# Reshaping an antibody against a MarR-type helical surface

The surface our antibody covers is almost entirely helical, with small nonpolar side chains lying among several arginines and a few acidic residues. It belongs to an HTH marR-type domain-containing protein from Actinomycetes. Every structure and binding outcome here is computed, not measured.

Target sequence: MTTTPTVNPQIIGQAENAHKPLMARVLAPTGLTFHQWVTLNLTAANGGTVERELLVGRLTGALKIDDSAALQAITGLIDSALLEAQPATVELTDAGQARYREIRASIDEVMARVYRDIPAEDLAAAGRVLTLITARLNAEAAA

Starting antibody Fv: VH: QVQLVQSGPEVKKPGTSMKISCKASGFDLYGYTVQWVRQARGQRLEWIGWIGISYDIKNYAQKFQERVTITRDMSTSTAYMELSSLRSEDTAVYYCAALLQELVDVEYWGQGTLVTVSS VL: DIQMTQSPSSLSASVGDRVTITCRASQSISGYLNWYQQKPGRAPKLLIYAAEFLGSGVPSRFSGSGSGTDFTLTISSLQPEDFATYYCQQIYSEPYTFGQGTKLEIK

In silico complex, binder last:
């Protein structure tokens, strides 16, 4: 006898933990940490230039890490010439954009195999649910 | 400068087709989801469909299912929407909009493309 | 298709006023509702996502509330740049339908 699965904290955690070895494999040849990858992704999502304090806030919010760890990720990418520091902003370099595209393509290739034959509506529904509960959880934690 | 640039306005006769381009400028559309909506003069916005750029997953509103094709060209960072068997009721401004699913508070919108269908 | 009905269809208000716009869905859409602002000749701009959360760069005078079928957009103190048409959109079920709009005009 099986029950119909539904979203709960445990299944979300299991899915995240199952992604980790695959992410580690994708990132290994790049030399980037997971935090550095998330930093590139967030910078690209903000159009390739983002205010430094906003980027730190997005990193601490998304990864649930402290300011020091967020700054380490940003500094590491600057040291690797994938980001460039400006007085108030951080900018994605041409090399950073190329690296972002390479990593995203590698992730998408793996995920295409994992998510194969799942109806687009089911993936869309899961995405909507995870987006909504993430926003609500963040609001609950700030209260 | 980050923007979506759409192709220019078109004037079409009924029964023909039109195809609008939506090109990312200043950023790479790879990883994005692109939606298409339209707005007739003085009317509400109407959702047409969407495409996930990375893996070409797409879906259309049933109203347009038989006449719309949404595609992408990853090498030029461009999405396309084609509407066939045009009618005067298809006269509208057509918009593309892009977002990265993990950053839902940010959306980029194209400037709009006026398509006029008249005899 | 899920029908979205906004109220009022238009309203006149003065700078500094508190404005409330409502949106009703023909069936429950949980919290899956966005609000957009559109000025003449311009593309829509995201104001509120997931019924209650501000879009990037949106002033805090804007707020959203509601769940299920009844939703509200509030502007706490109207500014000159807020005169526009406002749309709700459900993102619960395809097609992702919009309300008919609420035109906010200067009094």

Numbering runs sequentially along each chain. Antibody residues carry the label VH or VL, and unlabelled residues are the target's. Each candidate is built from, and compared with, the incumbent, the best design so far.

## Tryptophan in place of VH Tyr30, lysine in place of VH Asn59

Our model estimates that these two swaps leave binding about the same. In CDR-H1, VH Tyr30 rests against Arg104 and Ala105. Tryptophan keeps Arg104 and trades Ala105 for packing and a hydrogen bond with Asp108. In CDR-H2, the lysine grazes Glu121, where asparagine has no steady partner. Meanwhile VH Glu102 loses its hydrogen bond to Asn41 and VL Tyr32 leaves Val129, so gains and losses may cancel. The starting design remains the incumbent.

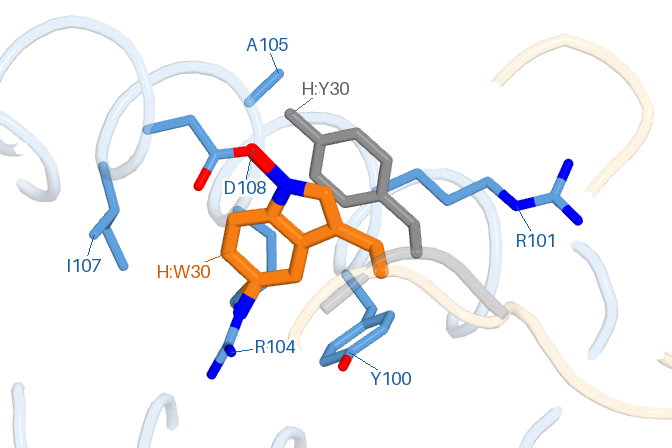
Tryptophan (orange) in place of VH Tyr30 (gray), with target residues including Arg104, Ala105 and Asp108 in blue. Only one of the repeated predictions is pictured each time, with dashes for its possible hydrogen bonds; a bond that most other predictions lack is treated as absent in the text.

## Phenylalanine in place of VH Tyr32, glycine in place of VL Tyr92

Introduced into the incumbent, this pair produces a predicted gain in binding. VH Tyr32, in CDR-H1, only brushes Ala44 and Ala45, whereas phenylalanine settles against Ala45. Dropping the hydroxyl plausibly suits that small nonpolar patch. In CDR-L3, VL Gly92 keeps the hydrogen bond to Arg128, which uses the backbone and needs no side chain. We cannot divide the credit, and both swaps carry forward.

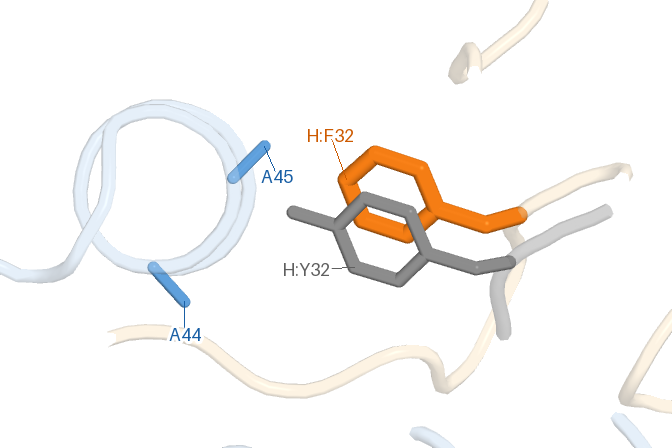
Phenylalanine in place of VH Tyr32, beside Ala44 and Ala45.

## Tyrosine in place of VL Ser56

In this binder, tyrosine at VL position 56 has no appreciable effect on predicted binding. The CDR-L2 serine lightly touches Arg58, while the longer tyrosine lies against the target's Leu54. A new contact, then, need not mean a better design. We keep the serine.

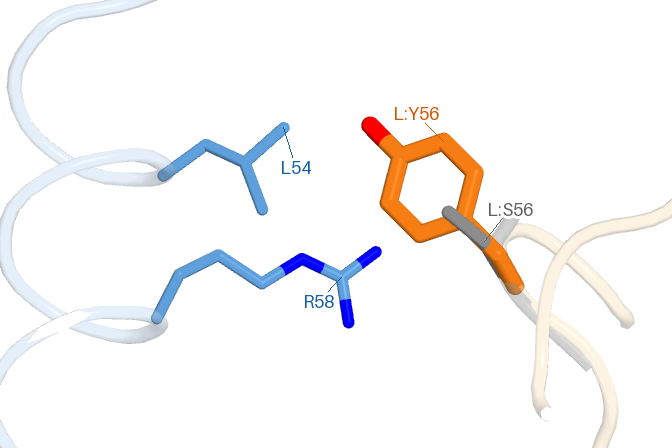
Tyrosine in place of VL Ser56, with the target's Leu54 and Arg58.

## Tyrosine in place of VL Phe53

Once this swap is made, the modelled interaction stays about as strong as the incumbent's. VL Phe53, in CDR-L2, covers Ala135 and Ala139, and tyrosine retains only Ala135. Some VH contacts also lapse, including the salt bridge from VH Glu102 to Arg104. The hydroxyl seems tolerated but adds no hydrogen bond to the target, and phenylalanine stays.

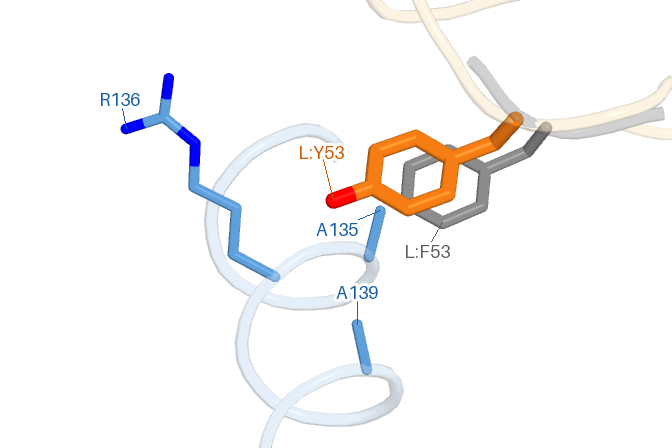
Tyrosine in place of VL Phe53, near Ala135, Arg136 and Ala139.

## Glycine in place of VL Ser30, leucine in place of VL Ala50

The variant with both swaps shows essentially unchanged predicted binding. Neither serine nor glycine at VL position 30, in CDR-L1, steadily contacts the target. In CDR-L2, alanine just reaches Leu132, while leucine nestles against both Thr131 and Leu132. VL Phe53 also picks up Arg136. The contacts do not explain why this extra packing brings no benefit, and neither swap is kept.

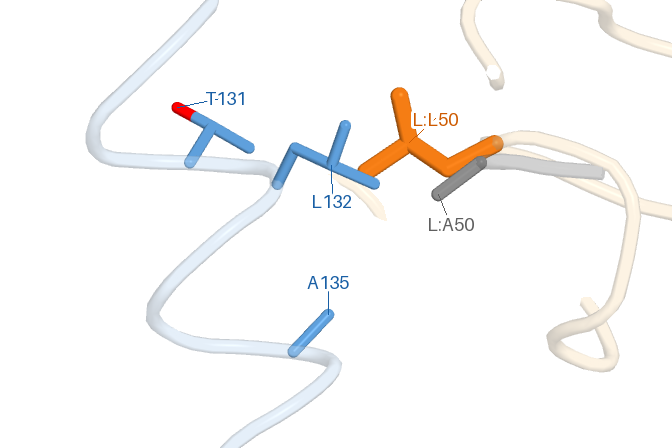
Leucine in place of VL Ala50, with Thr131, Leu132 and Ala135.

## Glutamate in place of VH Tyr30, aspartate in place of VL Tyr32

Judged against the incumbent, this candidate's predicted hold on the target is far looser. VH Tyr30 lies along Tyr100, Arg101 and Arg104, with a backbone hydrogen bond to Tyr100. Glutamate keeps only Arg104 and brings its negative charge close to Asp108. In CDR-L1, VL Tyr32 spans Arg128, Val129 and Leu132, but aspartate hardly reaches Arg128 and Leu132.

Acids might look attractive beside arginines, yet neither forms a salt bridge. Lost packing and charge repulsion probably both contribute, though we cannot apportion the blame. Both tyrosines stay.

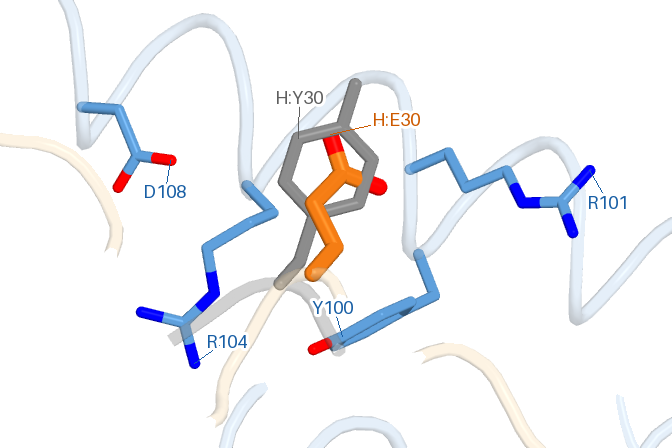
Glutamate in place of VH Tyr30, among Tyr100, Arg101, Arg104 and Asp108.

## Threonine in place of VH Asp28

Our model estimates that this CDR-H1 swap makes little difference to binding. Aspartate hydrogen-bonds to Gln97, leans on Tyr100 and Arg101, and forms a salt bridge with Arg101. Threonine keeps only the packing on Arg101. Polar bonds compete with water, which may be why giving them up costs so little. The incumbent stands.

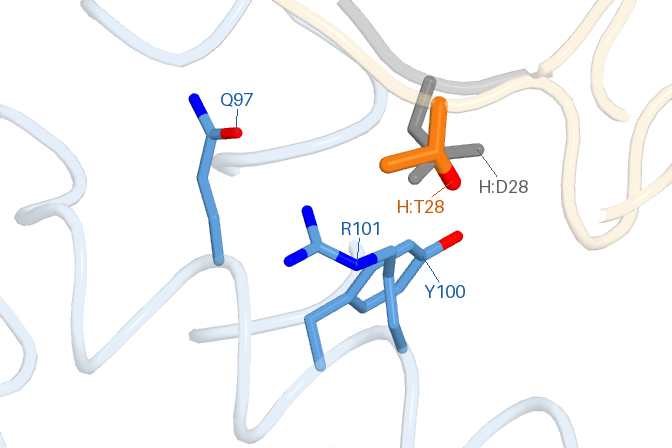
Threonine in place of VH Asp28, near Gln97, Tyr100 and Arg101.

## Valine in place of VL Tyr49

Introduced into the incumbent, this framework swap produces a loss in predicted binding. Tyrosine only skims Ala135, and valine has no steady target contact. The other losses are scattered: the VH Asp28 hydrogen bond to Gln97, the VH Asp105 salt bridge with Arg58, and VL Tyr32's packing on Val129. The ring may therefore help position the binding loops. Valine is rejected.

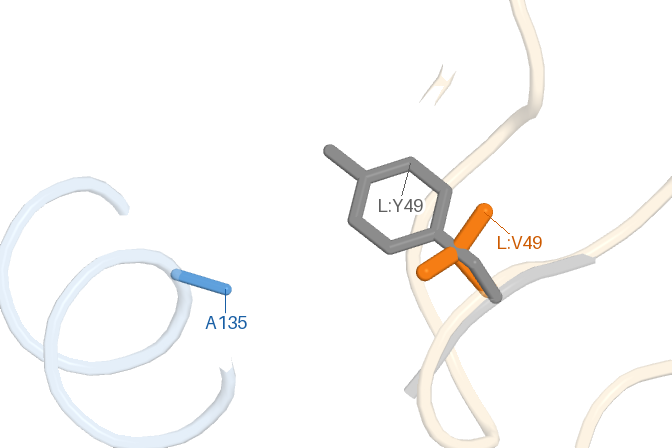
Valine in place of VL Tyr49, with Ala135.

## Isoleucine in place of VL Tyr49

Placed in this binder, isoleucine is also predicted to impair binding. Like valine, it misses Ala135, and VL Tyr32 again leaves Val129. VH Phe27 loses Gly47, and VH Tyr30 loses its backbone bond to Tyr100. Both branched side chains fall short, suggesting that greasiness alone cannot replace this ring. Tyrosine stays.

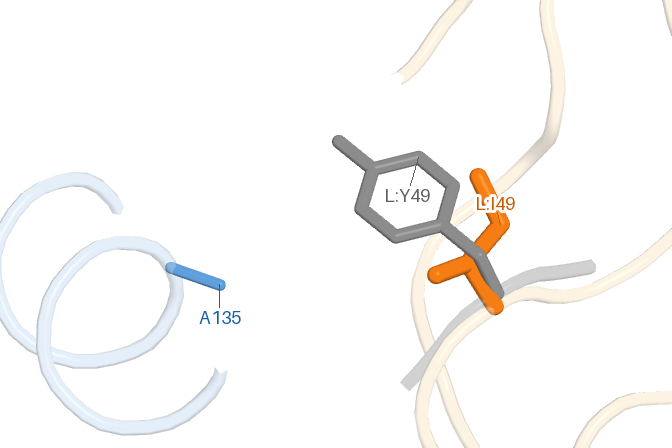
Isoleucine in place of VL Tyr49, with Ala135.

## Methionine in place of VL Tyr32

Once methionine is in, the computed interaction is preserved much as in the incumbent. It covers the same Arg128, Val129 and Leu132 as tyrosine. Elsewhere, VL Tyr96 gains packing on Arg128 while VH Leu103 leaves Leu42. A long, flexible, nonpolar side chain can apparently stand in for the ring, but with no advantage it is not adopted.

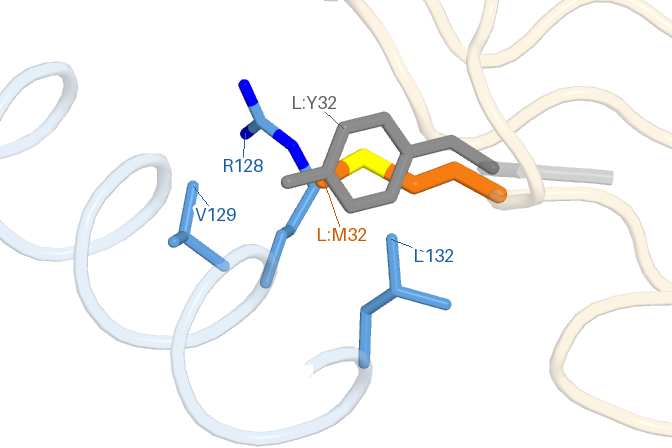
Methionine in place of VL Tyr32, against Arg128, Val129 and Leu132.

## Valine in place of VH Ile57, methionine in place of VL Tyr32

This double variant shows about the same predicted binding. In CDR-H2, isoleucine reaches Ala120 and Leu123, and the shorter valine only Ala120. Methionine again keeps tyrosine's partners. VL Ile91 and VL Tyr96 gain packing on Arg128, while VH Phe32 leaves Ala45 and VH Leu103 leaves Leu42. Since methionine alone is neutral, the Leu123 contact seems dispensable here. Neither swap carries forward.

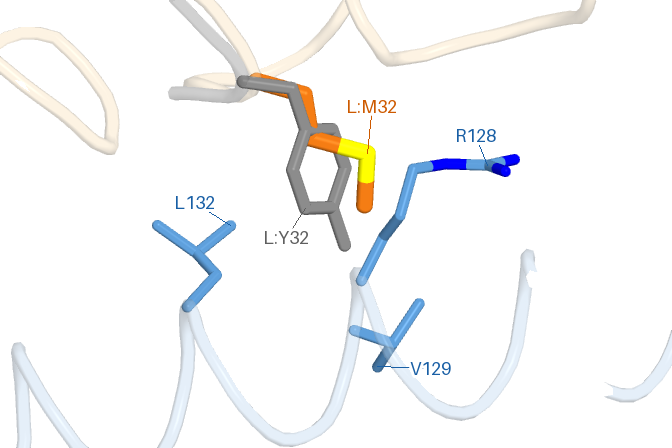
Methionine in place of VL Tyr32 in the double variant, with Arg128, Val129 and Leu132.

## Phenylalanine in place of VH Leu100

Judged against the incumbent, the VH Phe100 variant has a firmer predicted hold. Both leucine and phenylalanine at this CDR-H3 position sit on Ala45. Elsewhere, VL Phe53 gains Arg136, while VH Phe27 loses Gly47 and VH Asp28 loses Tyr100. These contacts do not readily explain the gain, although a broad ring may fill the space above the small alanine better. This candidate becomes the incumbent.

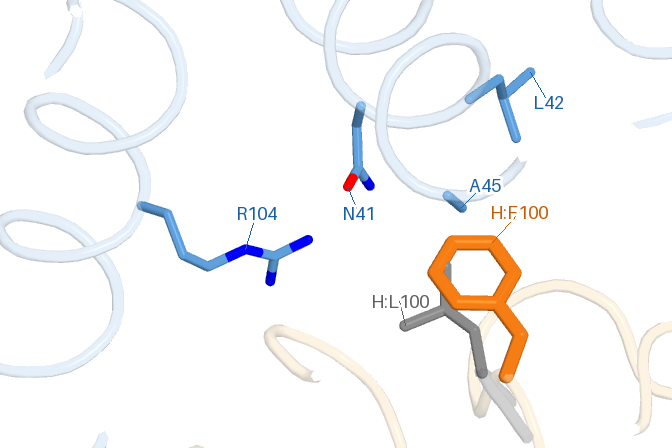
Phenylalanine in place of VH Leu100, with Asn41, Leu42, Ala45 and Arg104.

## Glutamine in place of VL Gly31

Our model estimates that this CDR-L1 swap boosts binding. Glycine makes no steady target contact. Glutamine lays its side chain against Leu132 and hydrogen-bonds to Arg136. Its nonpolar stem and polar tip likely suit this meeting of a leucine and an arginine, and no other contact is given up. The swap joins the incumbent.

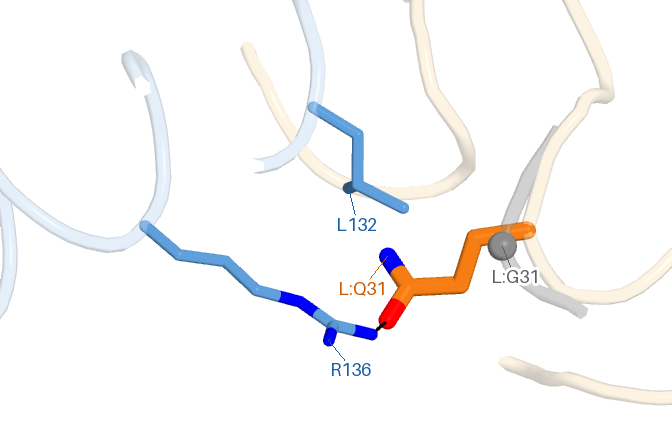
Glutamine in place of VL Gly31, beside Leu132 and Arg136.

## Tryptophan in place of VL Tyr32, serine in place of VL Phe53

Introduced into the incumbent, these swaps produce a large loss in predicted binding. Tryptophan keeps tyrosine's contacts with Arg128 and Leu132 but misses Val129. Serine abandons phenylalanine's partners, Ala135 and Arg136. Nearby, VL Gln31 leaves Leu132 and VL Tyr49 leaves Thr131, which it touches in the current incumbent. VL's fit along this helix seems to loosen, though either swap could be responsible. Both are discarded.

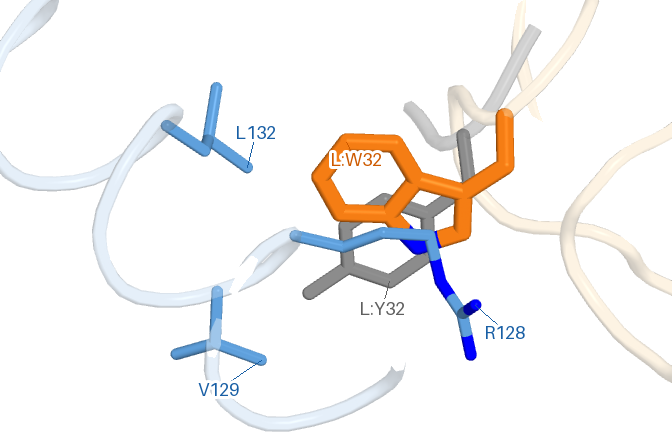
Tryptophan in place of VL Tyr32, with Arg128, Val129 and Leu132.

## Aspartate in place of VL Phe53

When introduced into this binder, aspartate impairs predicted binding. It loses the ring's packing on Ala135 and Arg136 and forms no compensating salt bridge with that arginine. VL Tyr49 again leaves Thr131. With tyrosine tolerated earlier, we infer that this position benefits from a broad ring more than from an opposite charge. Phenylalanine stays.

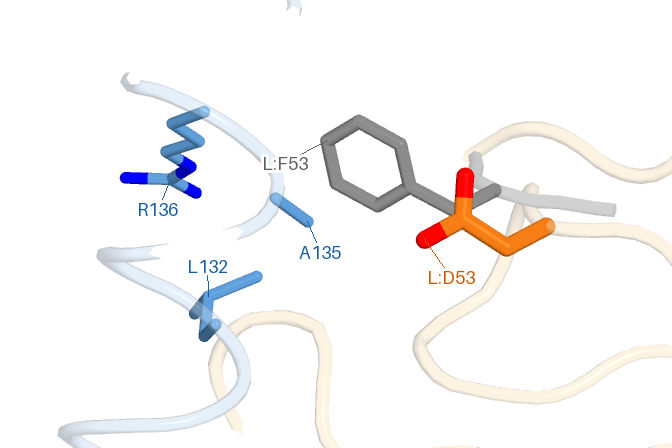
Aspartate in place of VL Phe53, near Leu132, Ala135 and Arg136.

## The resulting design

The best design overall carries phenylalanine in place of both VH Tyr32 and VH Leu100, glutamine in place of VL Gly31, and glycine in place of VL Tyr92. It is predicted to bind far better than the starting antibody, with a confidently modelled interface.

Final sequences: VH: QVQLVQSGPEVKKPGTSMKISCKASGFDLYGFTVQWVRQARGQRLEWIGWIGISYDIKNYAQKFQERVTITRDMSTSTAYMELSSLRSEDTAVYYCAALFQELVDVEYWGQGTLVTVSS VL: DIQMTQSPSSLSASVGDRVTITCRASQSISQYLNWYQQKPGRAPKLLIYAAEFLGSGVPSRFSGSGSGTDFTLTISSLQPEDFATYYCQQIGSEPYTFGQGTKLEIK

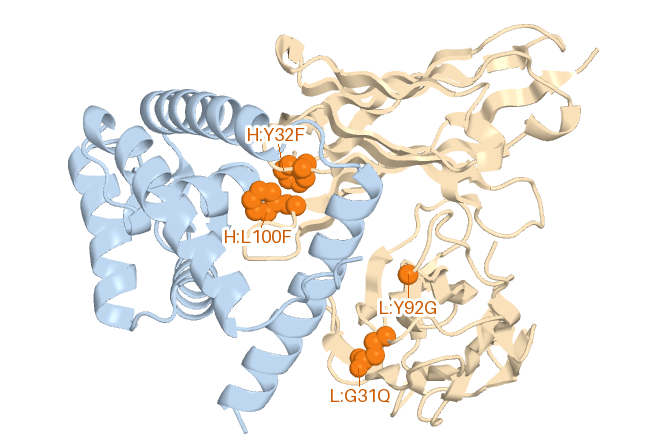
The final complex, with the target pale blue, the antibody pale orange and the changed side chains as orange spheres.

## What this target wants from a binder

Around Ala45, the predictions favor nonpolar rings: phenylalanine at VH position 100 and, with less certainty because it arrives in a pair, at VH position 32. VH Tyr30 rests on Arg104, VH Glu102 bonds to Asn41 and Arg104, and VH Ser54 and VH Tyr55 meet Asp108, although only the first of these is varied here.

Along the helix from Arg128 to Arg136, they favor side chains with reach and packing surface: glutamine at VL position 31, tyrosine or methionine at 32, tyrosine at 49, and phenylalanine or tyrosine at 53. VL Ile91 and VL Gly92 hold Arg128 through their backbones.

The predictions argue against branched aliphatic residues at VL position 49, small polar residues at VL position 53, and the paired acids at VH position 30 and VL position 32. Despite this surface's many arginines, they favor keeping a well-packed ring over trading it for a negative charge.